# Shaping a minibinder against a DUF2849 protein

This site on a DUF2849 domain-containing protein from Rhodobacterales poses a mixed chemical problem. Much of it is loop, with hydrophobic side chains lying beside charged groups and exposed backbone. A binder must cover the greasy patches while compensating the polar groups for the water they lose. Ours is a helical minibinder of 87 residues. All structures and outcomes here are computed, not measured.

Target sequence: MARKFEPVVISANDLFDGRVIYLTGADEWVPHLNQAELITEEDHAKHRMAHALALSDRAVGVFLAPARPGPDGPVPGHPREAFRANGPSNYFHGKQAEA

Starting binder sequence: HHLSPEERRGFEDVIAYMRRRYGHLITKEEEREARAYLLEVFKKAIRVLKRRAGGRESDAEILAQALDILNKNLAGYMALLLKAKAQ

Backbone model:
């Protein structure tokens, strides 16, 4: 009856530019999901989350995002997370449009 | 963190801009969520900027920088939200 823990990564937005970022096992914030630490145990997730919340001036909106193991690192565990990870080919700041 | 009157006014001006530009594209629930997130951003921006300045910048200079950060985060937040709704 115990609930199975679904794997996660720690994600946030960069305070200064709003980009989606992910926490690596080396405590670096990076823009690439496949470099994130995949967390597969609940107690580790709690510890890493508390650490992430204390660690960085850079990160806002820190949360546990569903993920799964992949051949080249974590991959999205939910379609919403796939969109966050891959984003539009152009940056949010209007690079494609002149408006 | 306790926003000063000037900080609060600045924040509310950005939220008013958000409502004018995006209000017809989002629900009331989405608006409330965006506001809560952006408030977290703004408070953190002020805290981080004050710590980095170490007293060498005025409150007005700190506020101007925090509002720039807030506007960038508003644009990024809305881009993601509106893209997700189009899916």
């Amino acid at each position: 009856m115990a609930r199975k823990f679904e794997p996660v990564v720690i994600s946030a937005n960069d305070l200064f530019d709003g980009r989606v970022i992910y926490l690596t096992g080396a405590d670096e914030w990076v823009p690439h999901l496949n470099q994130a630490e995949l967390i597969t145990e609940e107690d580790h997730a709690k510890h890493r989350m508390a650490h992430a919340l204390a660690l960085s001036d850079r990160a806002v909106g820190v949360f546990l995002a569903p993920a799964r193991p992949g051949p080249d690192g974590p991959v999205p565990g939910h379609p919403r997370e796939a969109f966050r990870a891959n984003g539009p080919s152009n940056y949010f700041h209007g690079k494609q449009a002149e408006a | 963190h306790h926003l000063s009157p000037e900080e609060r006014r600045g924040f509310e001006d950005v939220i008013a801009y958000m409502r004018r530009r995006y209000g017809h594209l989002i629900t009331k629930e989405e608006e409330r969520e965006a506001r809560a997130y952006l408030l977290e951003v703004f408070k953190k921006a002020i805290r981080v900027l004050k710590r980095r300045a170490g007293g060498r910048e005025s409150d007005a200079e700190i506020l101007a920088q925090a509002l720039d950060i807030l506007n960038k985060n508003l644009a990024g937040y809305m881009a993601l939200l509106l893209k997700a709704k189009a899916q």

On the binder's helix 2, Tyr37 and Val41 rest against target Val60, while Lys44 and Val48 meet target Leu15 and Asp57. Binder Arg51 forms a salt bridge with that aspartate, and Arg52 lies against target Phe16. On helix 3, Ile69 covers target Leu15 and Phe16, Asn73 hydrogen-bonds to that leucine's backbone, and Lys83 meets target Phe83.

Each round changes the running best, initially this starting binder.

## 1. p.Lys72Tyr

Against the target, the p.Lys72Tyr form is predicted to perform worse than the running best. On helix 3, both lysine and tyrosine only graze target Phe16, so the ring adds little. Elsewhere, binder Tyr37 gains contact with target Gly61, but binder Lys44 loses target Leu15, which may contribute to the decline. Lys72 stays.

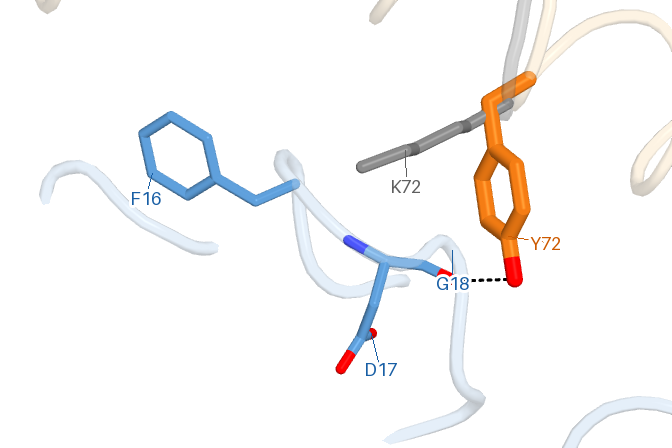
The p.Lys72Tyr change, with the old side chain gray, the new one orange, and target Phe16, Asp17 and Gly18 blue. Throughout, dashed lines are the polar contacts of just the one model drawn; the text goes by what most predictions agree on, which may be fewer bonds.

## 2. p.Leu80Glu

Summed up in a word, the predicted effect of p.Leu80Glu is neutral. This helix 3 leucine brushes target Asn13, Val20, Phe83 and Arg84, whereas glutamate forms a salt bridge with the arginine. The cost of stripping water from the charges may cancel their attraction. The change is not kept.

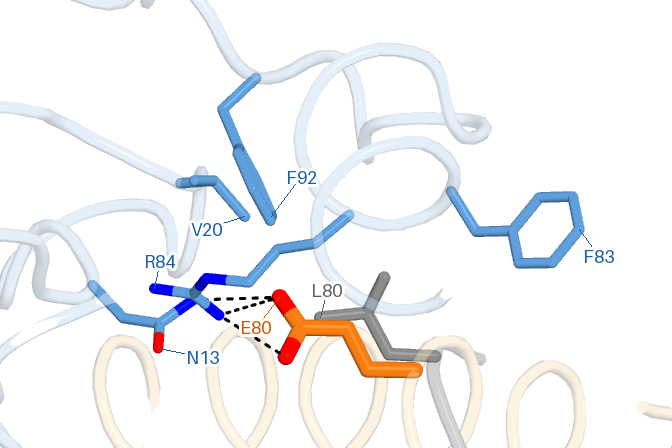
The p.Leu80Glu change among target Asn13, Val20, Phe83 and Arg84.

## 3. p.Asn73Val and p.Leu80Val

According to the prediction, p.Asn73Val with p.Leu80Val makes the binder worse at holding the target. On helix 3, Val73 cannot reproduce asparagine's hydrogen bond to the target's Leu15 backbone, and Val80 trades leucine's glancing contacts for packing against target Ser89. Binder Tyr37 gains a hydrogen bond to target Asn13, while binder Lys44 loses target Leu15. The missing backbone bond is a plausible cause, though neither change is isolated. Both are dropped.

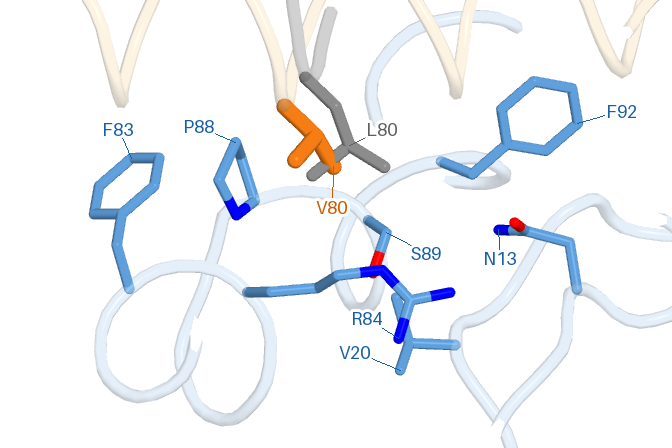
The p.Leu80Val change near target Val20, Arg84 and Ser89.

## 4. p.Tyr37Phe and p.Arg52Gln

With p.Tyr37Phe and p.Arg52Gln in place, the modelled binder plausibly binds the target about the same. On helix 2, Phe37 keeps tyrosine's contact with target Val60 and adds target Asn13 and Gly61, while the shorter Gln52 largely withdraws from target Phe16. The effects may be small or may offset each other. Neither change carries forward.

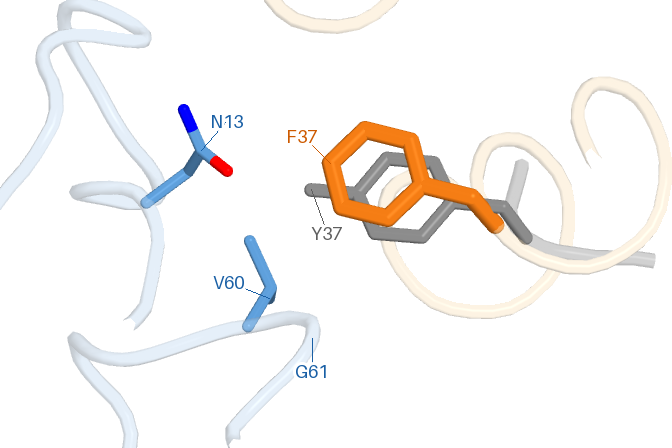
The p.Tyr37Phe change beside target Asn13, Val60 and Gly61.

## 5. p.Val48Arg

The p.Val48Arg change is expected to leave the binder holding the target far less tightly. The helix 2 valine fits against target Leu15 and Asp57. Arginine could in principle pair with the aspartate, but the variant cannot be placed reliably on the target, so its contacts are unknown. A long, charged side chain probably fits poorly here. Val48 stays.

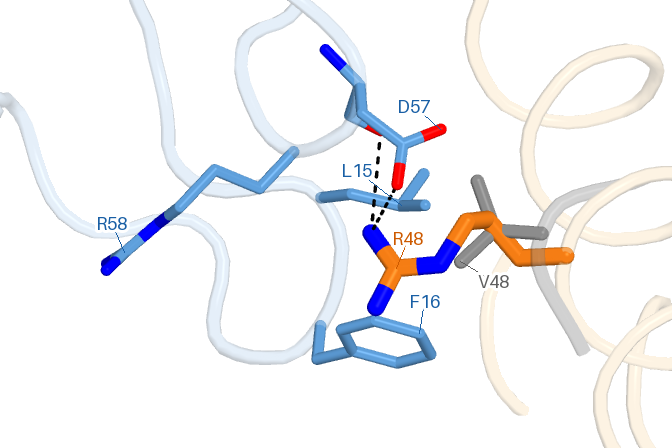
The p.Val48Arg change with target Leu15, Phe16, Asp57 and Arg58.

## 6. p.Val41Phe

The p.Val41Phe form is computed to perform far worse against the target than the running best. Valine on helix 2 sits against target Val60, whereas phenylalanine yields no trustworthy arrangement of the complex. The ring may be too bulky to let the helix approach. The change is discarded.

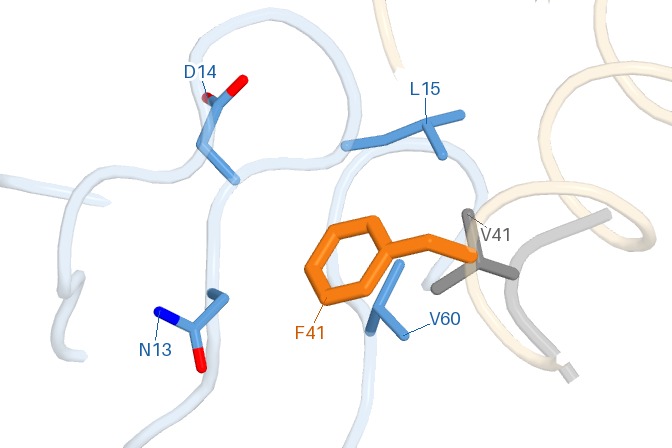
The p.Val41Phe change with target Asn13, Leu15 and Val60.

## 7. p.Val41Leu and p.Ala45Trp

In brief, the prediction for p.Val41Leu with p.Ala45Trp is far worse. Beforehand, binder Val41 meets target Val60 and binder Ala45 just reaches target Leu15. Afterwards, the binder's placement is uncertain. Both changes enlarge the same face of helix 2, which suggests crowding, although neither can be blamed alone. Both are dropped.

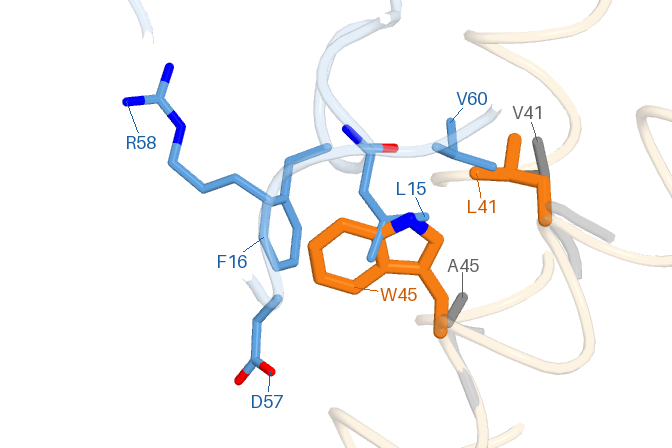
The p.Val41Leu and p.Ala45Trp variant laid onto the earlier design's pose, with target Leu15, Phe16, Asp57 and Val60.

## 8. p.Lys83Met

According to the prediction, p.Lys83Met makes the binder no better or worse at holding the target. Near the end of helix 3, either side chain lies against target Phe83. Lysine's hydrocarbon stem probably already supplies what methionine offers. The running best is unchanged.

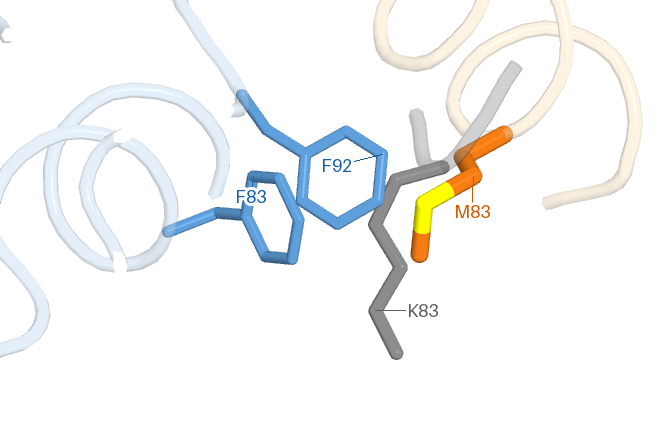
The p.Lys83Met change beside target Phe83 and Phe92.

## 9. p.Gly76Glu

With p.Gly76Glu in place, the binder is predicted to bind the target better. Glycine, lacking a side chain, makes no lasting contact from this spot on helix 3. Glutamate reaches across target Gly18 and Arg19 and hydrogen-bonds to both the backbone and side chain of target Ser89. Filling this gap with a polar-tipped chain likely explains the gain, and replacing glycine may also steady the helix. This variant becomes the running best.

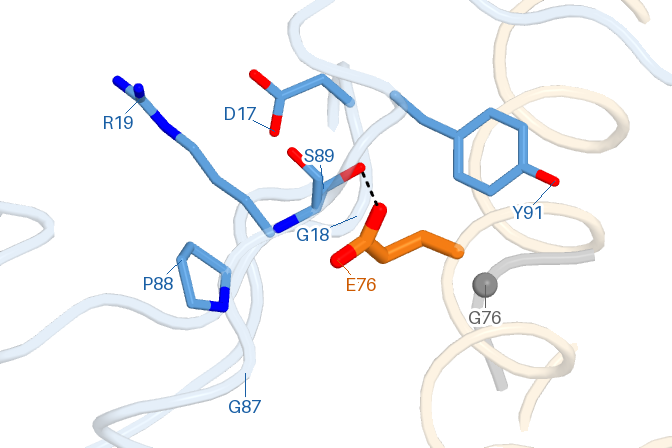
The p.Gly76Glu change among target Gly18, Arg19, Pro88 and Ser89.

## 10. p.Arg52Ile

In the model, p.Arg52Ile probably leaves the binder holding the target about as tightly. In the running best, this helix 2 arginine lies against target Phe16 and forms a salt bridge with target Asp57. Isoleucine only skims the phenylalanine. The bridge may be dispensable because binder Arg51 can pair with the same aspartate. Arg52 stays.

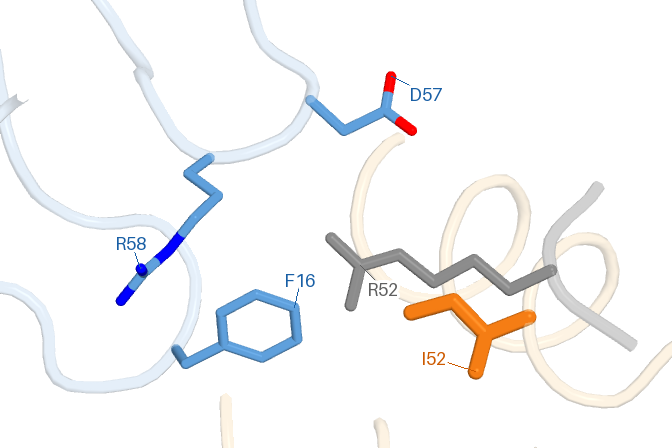
The p.Arg52Ile change near target Phe16, Asp57 and Arg58.

## 11. p.Glu40Ile

Against the target, the p.Glu40Ile form is predicted to perform better than the running best. The contacts do not explain this: glutamate on helix 2 rests against target Val60, while isoleucine hardly reaches it. Removing a charge beside a hydrophobic patch is one possible benefit. Ile40 joins Glu76 in the running best.

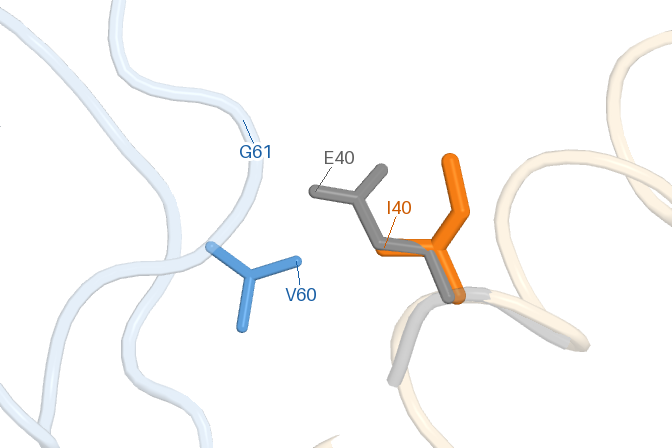
The p.Glu40Ile change beside target Val60 and Gly61.

## 12. p.Glu76Gln and p.Lys83Tyr

In a word, the predicted result of p.Glu76Gln with p.Lys83Tyr is better. Gln76 still lies across target Gly18 and Arg19, but now packs against target Ser89 and directs its hydrogen bonds to the backbone of target Pro88 and Asn90. Unlike a carboxylate, its amide can donate as well as accept such bonds.

Further along helix 3, Tyr83 exchanges lysine's hydrogen bond to the target's Asn86 backbone for broad contact with target Phe83, Gly87 and Pro88, surfaces that suit an aromatic ring. Either change or both could drive the gain, and both carry forward.

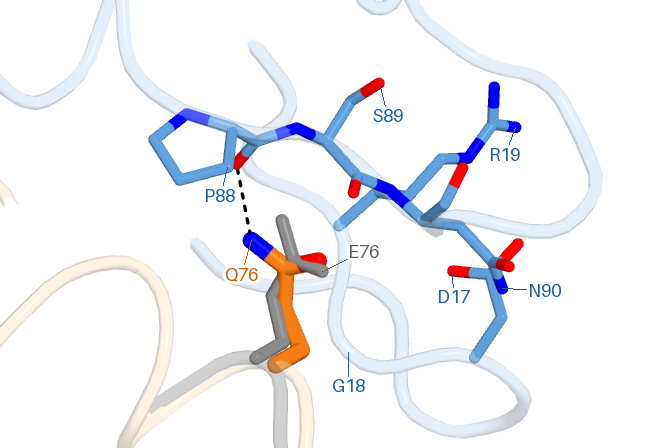
The p.Glu76Gln change among target Gly18, Arg19, Pro88, Ser89 and Asn90.

## 13. p.Tyr37Asn and p.Asn73Ser

According to the prediction, p.Tyr37Asn with p.Asn73Ser makes the binder far worse at holding the target. Both shorter side chains disengage, costing position 37 its packing against target Val60 and position 73 its bond to the target's Leu15 backbone. Binder Val41 and Lys44 pick up contact with target Val60, apparently without compensating. Loosening helices 2 and 3 together may explain the large loss. Neither change is kept.

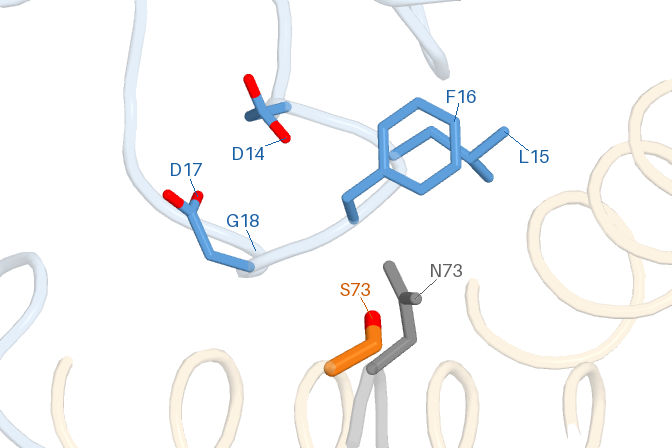
The p.Asn73Ser change near target Leu15, Phe16 and Gly18.

## 14. p.Gln76Phe

With p.Gln76Phe in place, the modelled binder plausibly binds the target worse. The ring preserves helix 3's contact with target Gly18, Arg19 and Ser89 and adds target Val20, but forfeits the backbone bonds to target Pro88 and Asn90. Extra packing seems a poor substitute for satisfying this loop's polar groups. Gln76 stays.

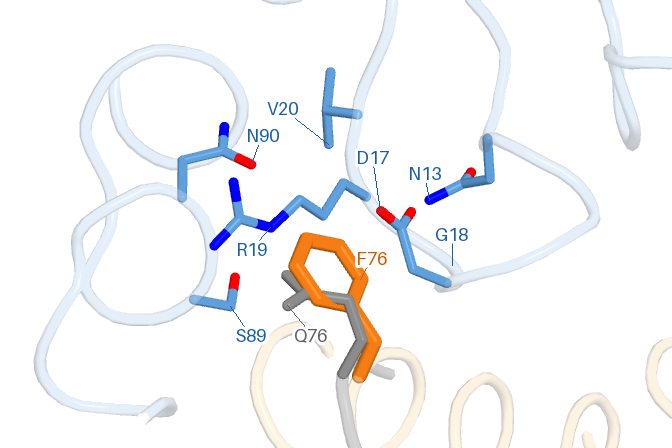
The p.Gln76Phe change among target Gly18, Arg19, Val20 and Ser89.

## 15. p.Arg51Tyr and p.Gln76Thr

Together, p.Arg51Tyr and p.Gln76Thr are expected to leave the binder holding the target less tightly. On helix 2, Tyr51 loses arginine's salt bridge to target Asp57 and finds no stable partner. The short Thr76 still touches target Gly18 and Ser89, but bonds to the target's backbone at Asp17 instead of Pro88 and Asn90. Binder Leu80 shifts from target Arg84 to target Val20, and binder Val41 gains target Val60. Either the lost charge pair or the shorter reach could be responsible. Both changes are dropped.

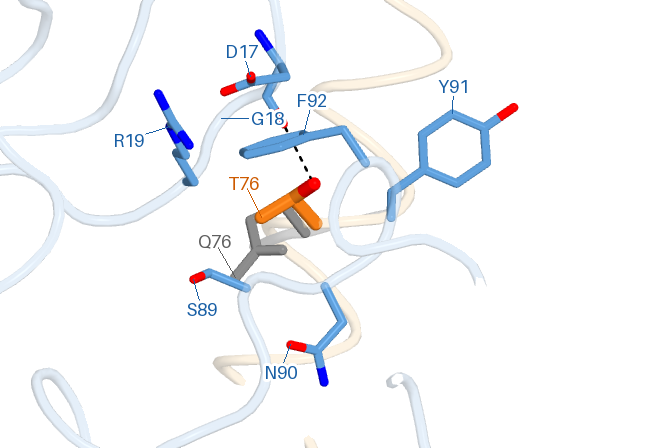
The p.Gln76Thr change near target Asp17, Gly18, Ser89 and Asn90.

## 16. p.Val48Tyr and p.Tyr83Thr

The form carrying p.Val48Tyr and p.Tyr83Thr is computed to perform far worse than the running best. Tyr48 adds target Phe16 and Arg58 to valine's contacts, but binder Arg52 loses target Phe16 and Asp57. Thr83 keeps target Phe83 while giving up target Gly87 and Pro88, and binder Leu80 leaves target Arg84. Crowding on helix 2 and thinner coverage on helix 3 may both contribute. The pair is discarded.

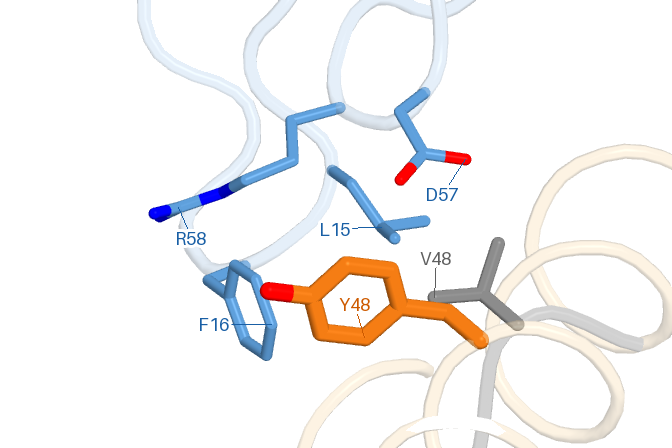
The p.Val48Tyr change with target Leu15, Phe16, Asp57 and Arg58.

## 17. p.Arg52Pro

The one-word prediction for p.Arg52Pro is neutral. Proline gives up arginine's contacts with target Phe16 and Asp57 and often disrupts helices, yet it is tolerated here. Alongside the glutamine and isoleucine variants, this suggests that this helix 2 position contributes little. The running best is unchanged.

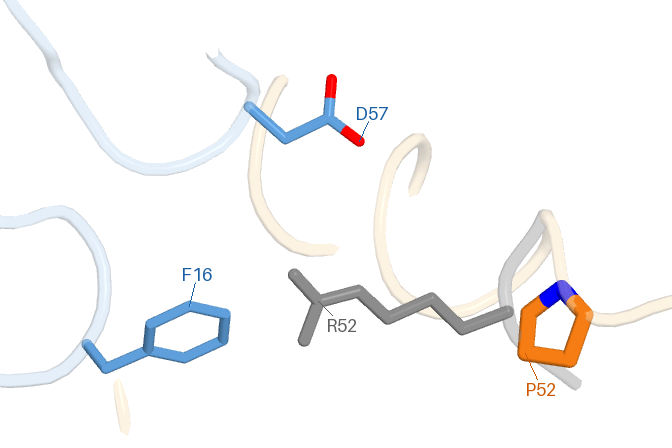
The p.Arg52Pro change beside target Phe16 and Asp57.

## 18. p.Tyr37His

According to the prediction, p.Tyr37His makes the binder no better or worse at holding the target. The ring's contact moves from target Val60 to target Asn13, while binder Val41, a turn along helix 2, takes up target Val60. That exchange may balance out. Tyr37 stays.

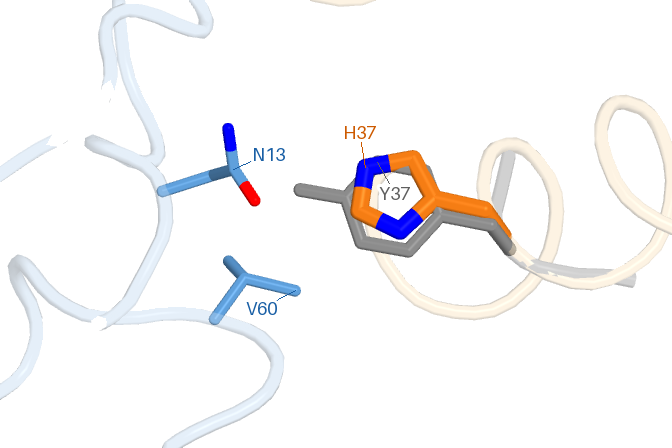
The p.Tyr37His change near target Asn13 and Val60.

## What this target wants from a binder

The overall best is the round 12 design, which differs from the start by p.Glu40Ile, p.Gly76Gln and p.Lys83Tyr. It is predicted to bind far better than the starting binder, and its interface is modelled with confidence.

Final binder sequence: HHLSPEERRGFEDVIAYMRRRYGHLITKEEEREARAYLLIVFKKAIRVLKRRAGGRESDAEILAQALDILNKNLAQYMALLLYAKAQ

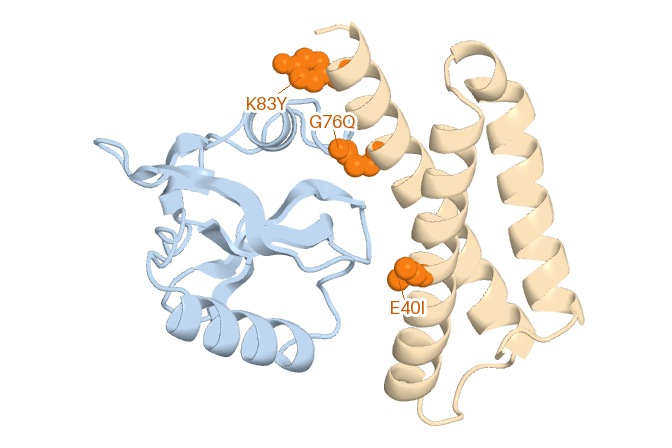
The final complex, with the target pale blue, the binder pale orange, and side chains that differ from the start as orange spheres.

On binder helix 2, the predictions favor compact hydrophobic residues at 41 and 48, facing target Val60 and Leu15. Every variant that enlarges either fares far worse, including the one that also enlarges binder Ala45. Binder Lys44 and Arg51 supply positive charge near target Asp57, though neither is tested alone. Isoleucine is preferred to glutamate at 40, position 37 accepts several aromatic rings, and 52 is permissive.

On binder helix 3, the predictions favor a long polar side chain at 76 that hydrogen-bonds to the target loop around Ser89, with the best result from Gln76 paired with Tyr83. Binder Ile69, never varied, covers target Leu15 and Phe16. Binder Asn73 and its bond to the target backbone appear worth preserving, although that evidence comes from paired changes.

The predictions argue against adding bulk where helix 2 lies close to the target, and against trading hydrogen bonds to the target backbone for hydrophobic contact.